Side-chain substitutions in a minibinder for CbpM

The target is the chaperone modulatory protein CbpM from Alphaproteobacteria.

Target sequence: MKNLEEIVSLVPDLDRSDLERWLHDALIVAVEDHGSPRLDDVQVARVRLICALRYDMEVEEETLPVVLDLIDQLHATRERLFRLSQAVLAQDDEVRAAVLDIMAETRRGR

Starting binder sequence: PSEEDKEKAKEILSIIDQGPGAPPNASYLVGVVFSQIKDEEFKKEVLKEAIRRALNTEPGEDRDFKLNAVLEMAQSFDPEEVEEIVEEVLEEQ

Predicted complex (target, then binder):
């Protein structure tokens, strides 16, 4: 867990006012510790993503919530698909073959 | 490697050890942080360590999560480089 001062020191080009605004806008999630917000390493990595979008790619501040929501939905979907594929592979051969047959039937040429 | 690179590596490995209880996009965020490491030799060492942790985890959701994170990190390299890195780790086992 890191406080805001530590995060601003660790992340290049991040200023505190931007980090505080993203917290206020709920783009990142903190745990309160004696009235001071703290971020785990997943949320610190999310700060690094937001910095790349804002400072490197020049995504506008008002566009950040839409872009982050799309990124989050995309990767949540990809993780669900990965878990589903692993569950199918863990089934016996008969069940696995039936699932693969259904998937082949629903495809259109492409 | 710089102190920034070392901190990024700590973050990556912390997320990887957290397991499948992490937020749905945590493996992608590993890839983002990994892409920001500048020292190329250190970058390869971090990937090797992630692979070791995945290989030393029992089959299941925890290992699947670590493998997914390894796949995100591997995006930074050509397929031939990834094969060499995996072979080096497997020779250590």

All structures and effects on binding described here are computed predictions, not measurements.

1. The N68M, Q75E variant is predicted to bind the target better than the starting design. Binder position 68, on helix 4, lies against target F82 before and after, and methionine's flexible, nonpolar chain plausibly suits that ring better than asparagine's amide. Position 75 on the same helix makes no lasting contact in either form. Their contributions cannot be separated, and both substitutions are kept.

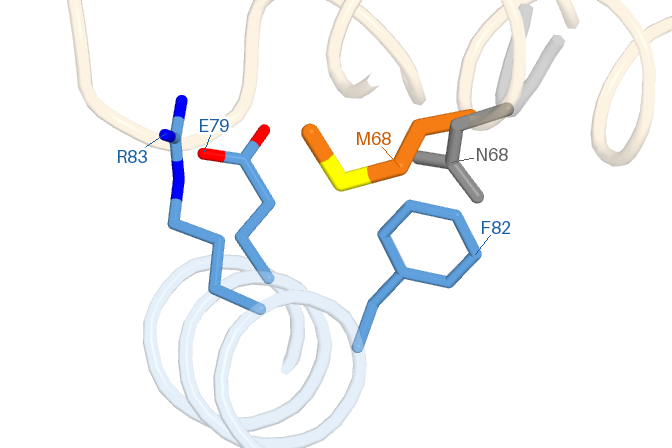
N68M beside target E79, F82 and R83, with the old side chain gray, the new one orange and target residues blue. Here and below, any dashes link polar atoms that lie close in one sampled model; a bond that most other predictions lack is treated as absent in the text.

2. Adding L29F and D64N should make binding much weaker than in the best design so far. Binder L29, on helix 2, nestles among target A45, R46 and L49, while D64, on helix 4, meets target F82 and Q86. The variant cannot be placed reliably on the target. A phenyl ring may be too bulky for the leucine's space, although the lost charge at 64 could also matter. Neither is kept.

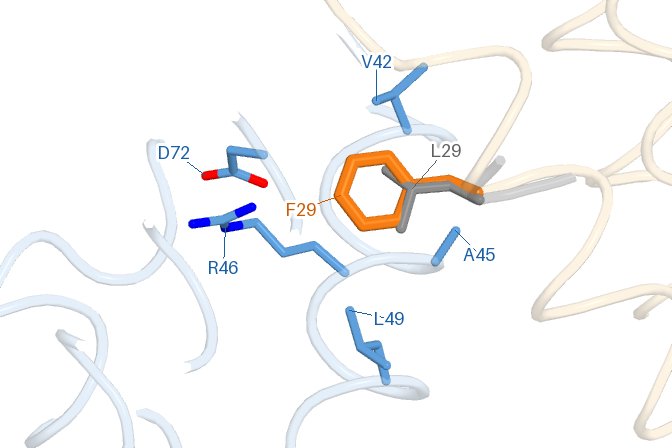
L29F with target V42, A45, R46, L49 and D72.

3. With S14Y, Y28P and Q36D, the binder is expected to hold the target far more loosely. Binder S14, on helix 1, hydrogen-bonds to target D41. On helix 2, Y28 rests against target L49, I71 and H75, and Q36 grazes target R48 and A52. No dependable complex emerges afterward. Proline is a natural suspect, since it removes the ring and disrupts helical hydrogen bonding, but its effect is not isolated. All three are dropped.

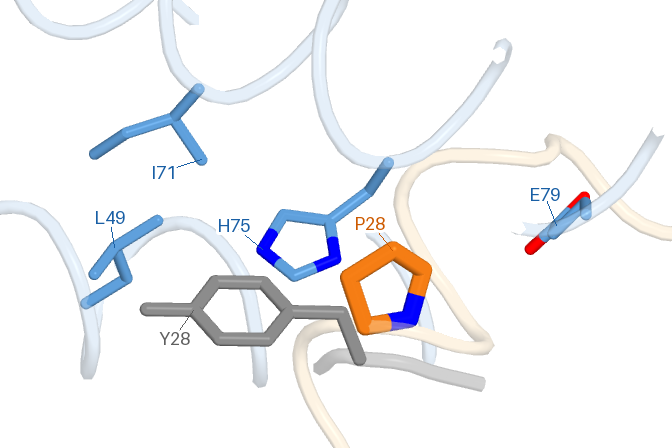
Y28P laid onto the earlier design's pose, with target L49, I71, H75 and E79.

4. Predicted binding after I15L and N25T deteriorates sharply. Binder I15, on helix 1, sits against target D41 and V42, and the binder's loop residue N25 hydrogen-bonds to target D72. The new contacts are uncertain. Both substitutions look mild, yet each alters branching next to the backbone, which could spoil a close fit. The pair is discarded.

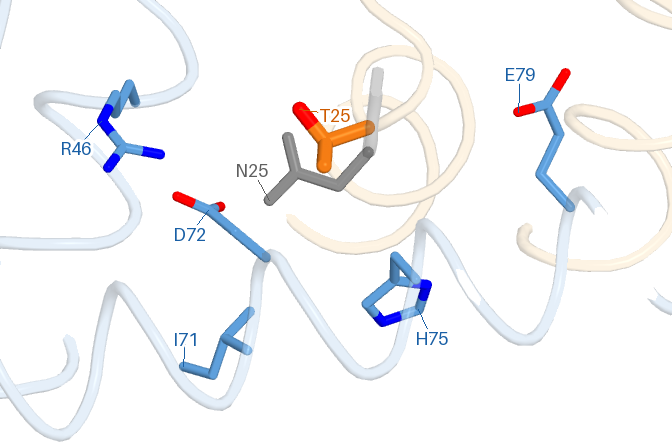
N25T with target R46, I71, D72, H75 and E79.

5. The E4L, E11K, A22N variant is predicted to be a far worse binder than the best design so far. Binder E11, on helix 1, forms a salt bridge with target R48, whereas binder E4 and A22 only brush target P12 and V42, respectively. The variant has no credible bound arrangement. Turning attraction to R48 into repulsion is the likeliest cause, though the other two changes may contribute. None is retained.

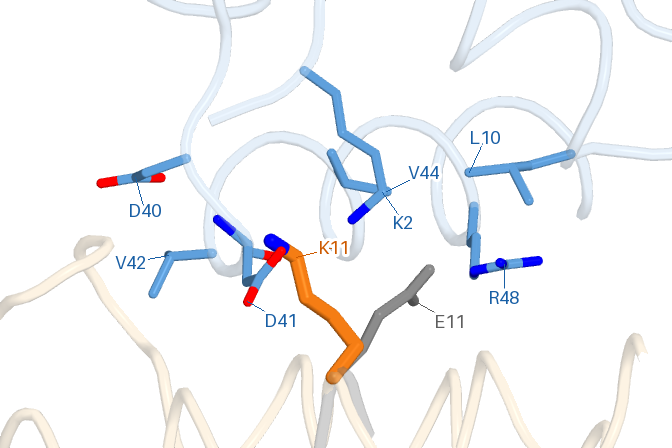
E11K laid onto the earlier design's pose, with target K2, L10, D40, D41, V42, V44 and R48.

6. Adding K8M, L67K and E72Y should make binding tighter. On helix 1, M8 still lies along target R48 but no longer puts a positive charge beside it. On helix 4, K67 preserves the contact with target F82 and adds a hydrogen bond to target Q86. Binder Y72 packs against target H75 and R78, which the glutamate scarcely reaches, and hydrogen-bonds to H75. Any of these gains might offset the lost contacts of binder P24 and Y28 with target A76 and L49. All three substitutions go forward.

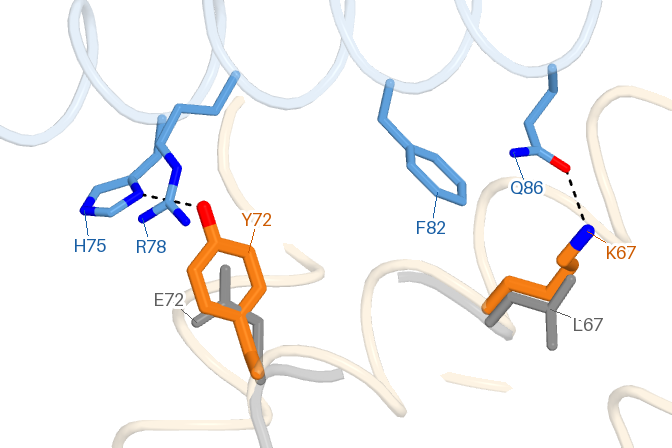
E72Y and L67K with target H75, R78, F82 and Q86.

7. With E4D, the binder is expected to bind about as before. Binder E4, early in helix 1, leans on target P12, while the shorter aspartate only skims target L10 and P12. That packing appears to contribute little, and E4 stays.

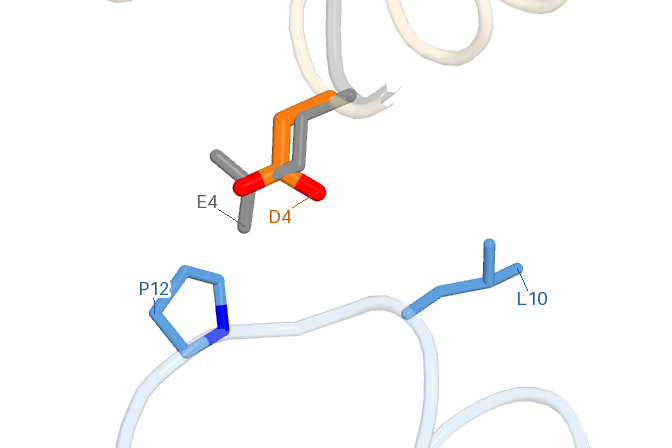
E4D with target L10 and P12.

8. Modelled binding after I15W deteriorates greatly. The binder's isoleucine fits against target D41 and V42, but with tryptophan no trustworthy complex is found. Here a single substitution is responsible, probably because the double ring does not fit. Together with round 4, this suggests that position 15 is sensitive to shape, and I15 remains.

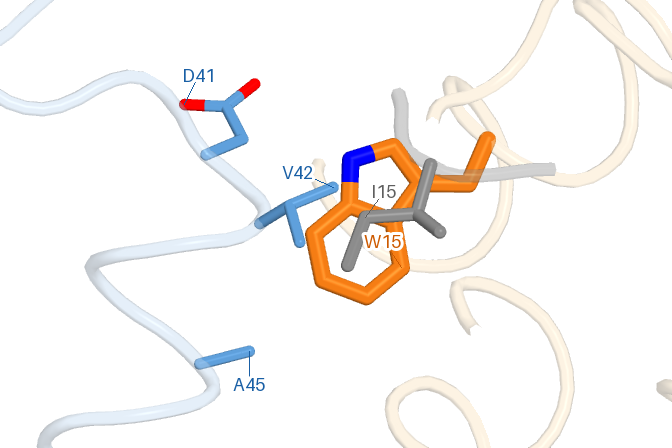
I15W with target D41, V42 and A45.

9. The N25S, L29I variant is predicted to be a worse binder than the best design so far. Binder S25 keeps the hydrogen bond to target D72 but shifts its packing from D72 to target H75. Binder I29 touches target A45, R46 and L49, just as leucine does. Such similar contacts do not explain the decline or show which change causes it. Both are set aside.

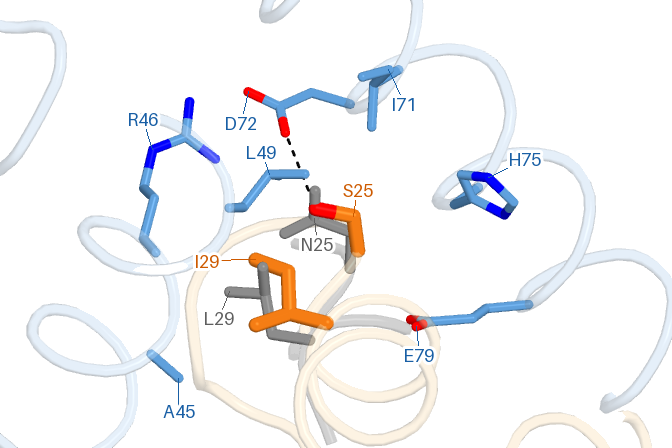
N25S and L29I with target A45, R46, L49, I71, D72, H75 and E79.

10. Adding E61Y and L71D should make binding much weaker. Both lie on helix 4, where E61 hardly reaches target R83 and L71 presses on target F82. The variant's position on the target is unresolved. Aspartate at 71 probably does the harm, replacing a hydrophobic contact with a charge that is costly to shield from water, but it is not tested alone. Neither is adopted.

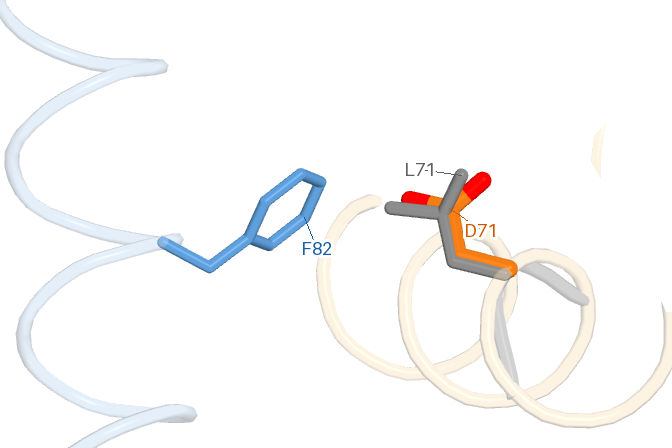
L71D laid onto the earlier design's pose, with target F82.

11. With K38E, the binder is predicted to hold the target much as before. Neither side chain at this binder loop position makes a persistent contact, which may be why reversing its charge matters so little. K38 is left in place.

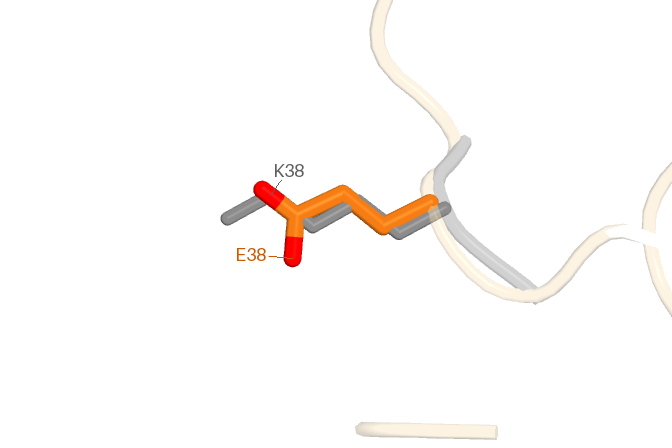
K38E, with no target residue close enough to be drawn.

12. Computed binding after V33Y and K67I deteriorates severely. Binder V33, on helix 2, fits against target A45 and R48, and binder K67 engages target F82 and Q86. No reliable structure shows the new contacts. Tyrosine may crowd the valine's site, and an isoleucine side chain cannot hydrogen-bond to Q86. Since earlier designs tolerate leucine at 67, crowding seems the likelier cause. Both are rejected.

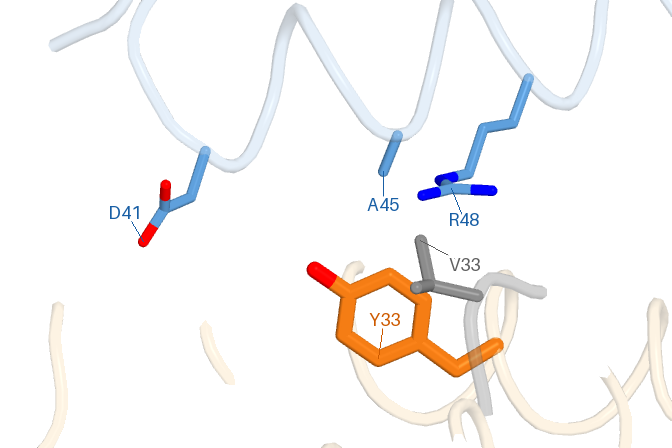
V33Y with target D41, A45 and R48.

13. The G21K, N25G variant is predicted to be a better binder than the best design so far. Binder loop position 21 has no stable contact either way. At 25, the contacts with target D72 give way to a backbone hydrogen bond to target E79, and binder A26 gains one too. Binder P24 regains target A76 and binder E11 reaches target V44, while a salt bridge that binder E75 has by now formed with target R78 is lost. Glycine may let the loop bend in a way that asparagine, serine and threonine resist, though K21 could contribute. Both are kept.

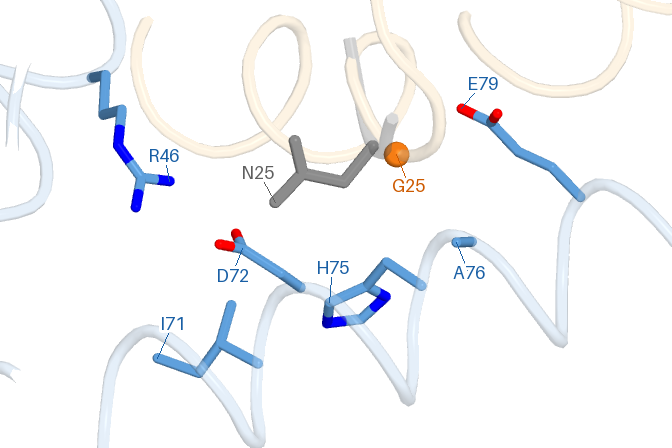
N25G with target R46, I71, D72, H75, A76 and E79.

14. Adding V82A should make binding tighter. Binder position 82 lies on helix 5 and has no consistent contact with the target as either valine or alanine. The contacts therefore do not explain the gain, which might arise indirectly within the binder's fold. A82 is carried forward.

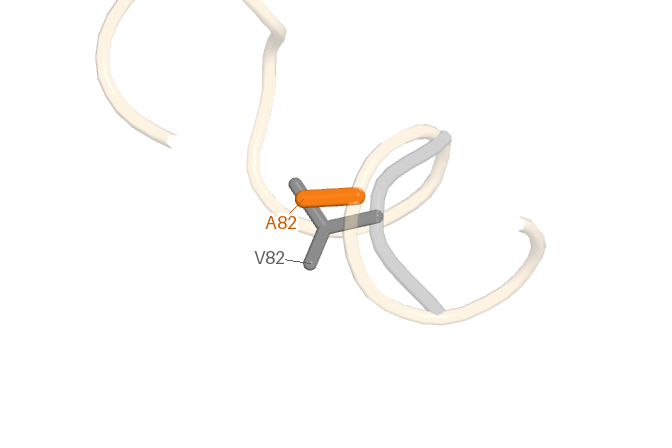
V82A, with no target residue near enough to be drawn.

15. With M8L, the binder is expected to bind about as tightly as before. Leucine lies against target R48 as methionine does, although binder E11 loses touch with target V44. Either uncharged, nonpolar chain seems adequate beside the arginine, and M8 stays.

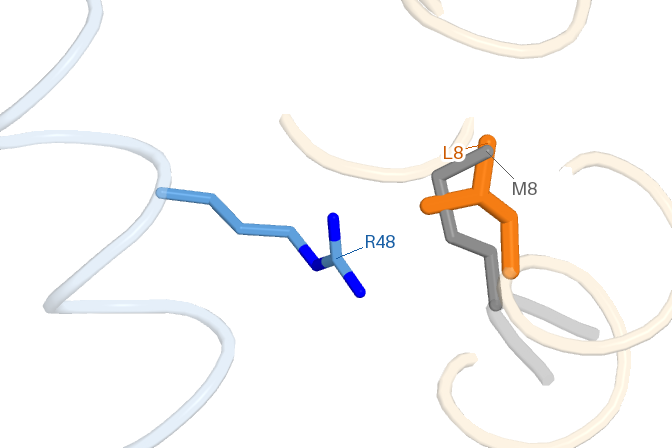
M8L with target R48.

16. Predicted binding after S76I remains comparable. Position 76 on binder helix 4 makes no sustained contact before or after. Elsewhere, binder E75 recovers its salt bridge with target R78 and binder E11 slips off target V44, with no evident net effect. S76 is retained.

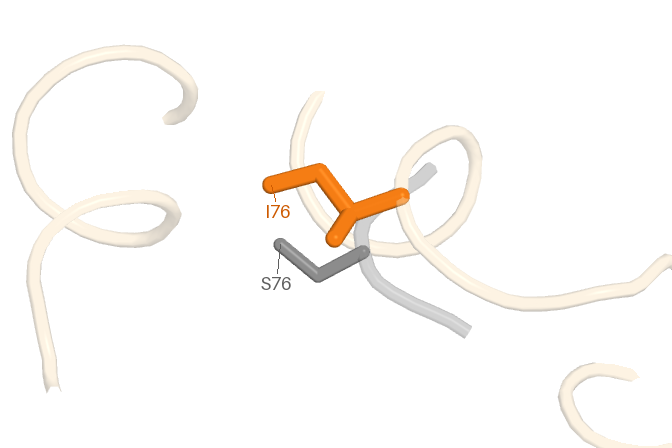
S76I, with no target residue close enough to appear.

17. The E7Q, T57S variant is predicted to be about as good a binder as the best design so far. On helix 1, Q7 still rests on target L10 but lacks the charge for a salt bridge with target K2. Binder loop position 57 has no regular partner on the target. Binder E75 again pairs with target R78, which could mask a cost, and binder E11 leaves target V44. Neither substitution is taken up.

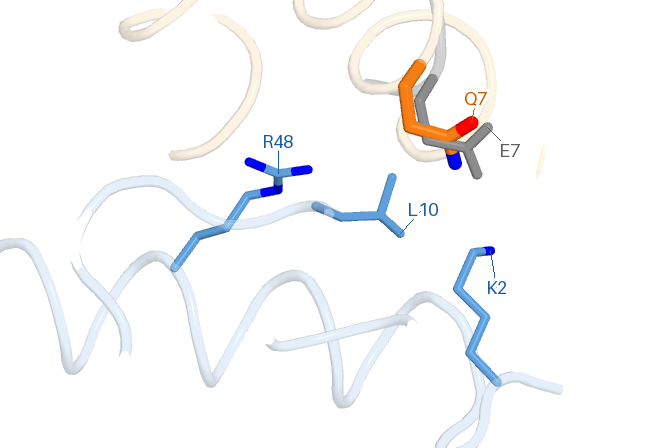
E7Q with target K2, L10 and R48.

18. Adding E7Q alone should make little difference to binding. The contact with target L10 survives, while the salt bridge to target K2 disappears, as does the contact of binder E11 with target V44. No new bridge compensates in this round, so both lost interactions appear dispensable. The best design so far keeps E7.

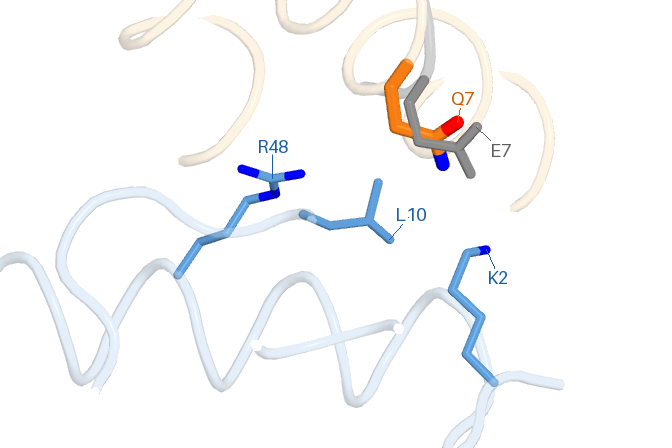
E7Q on its own, with target K2, L10 and R48.

The best design overall comes from round 14 and carries K8M, G21K, N25G, L67K, N68M, E72Y, Q75E and V82A. It is predicted to bind far better than the starting design, and its interface is modelled with confidence.

Final binder sequence: PSEEDKEMAKEILSIIDQGPKAPPGASYLVGVVFSQIKDEEFKKEVLKEAIRRALNTEPGEDRDFKKMAVLYMAESFDPEEAEEIVEEVLEEQ

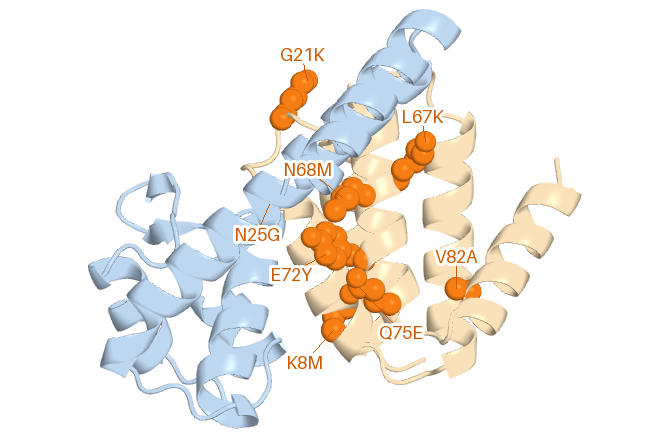
The whole final complex, with the target pale blue, the binder pale orange and the side chains that differ from the start as orange spheres.

The predictions favor a binder that meets CbpM with three helices and a loop. On helices 1 and 2, they favor moderately sized aliphatic side chains: I15 against target D41 and V42, L29 among target A45, R46 and L49, and V33 against target A45 and R48. Beside these, the ring of binder Y28 covers target L49, I71 and H75. Near target R48, the preferred pattern is an acid at binder position 11 and a nonpolar chain at 8. In the loop, glycine at 25 accompanies backbone hydrogen bonds from binder residues 25 to 27 to target E79. On helix 4, the nonpolar portions of K67, M68 and L71 gather around target F82, K67 also bonds to target Q86, and the aromatic Y72 lies against target H75 and R78.

The predictions disfavor large rings at binder positions 15, 29 and 33, proline in helix 2, positive charge facing target R48 and an acid at binder position 71. Of these, only tryptophan at 15 is tested alone, so the rest are inferences from combined substitutions. The conservative changes at binder positions 4 and 7, and those away from the contacts at 38, 57 and 76, leave predicted binding much the same.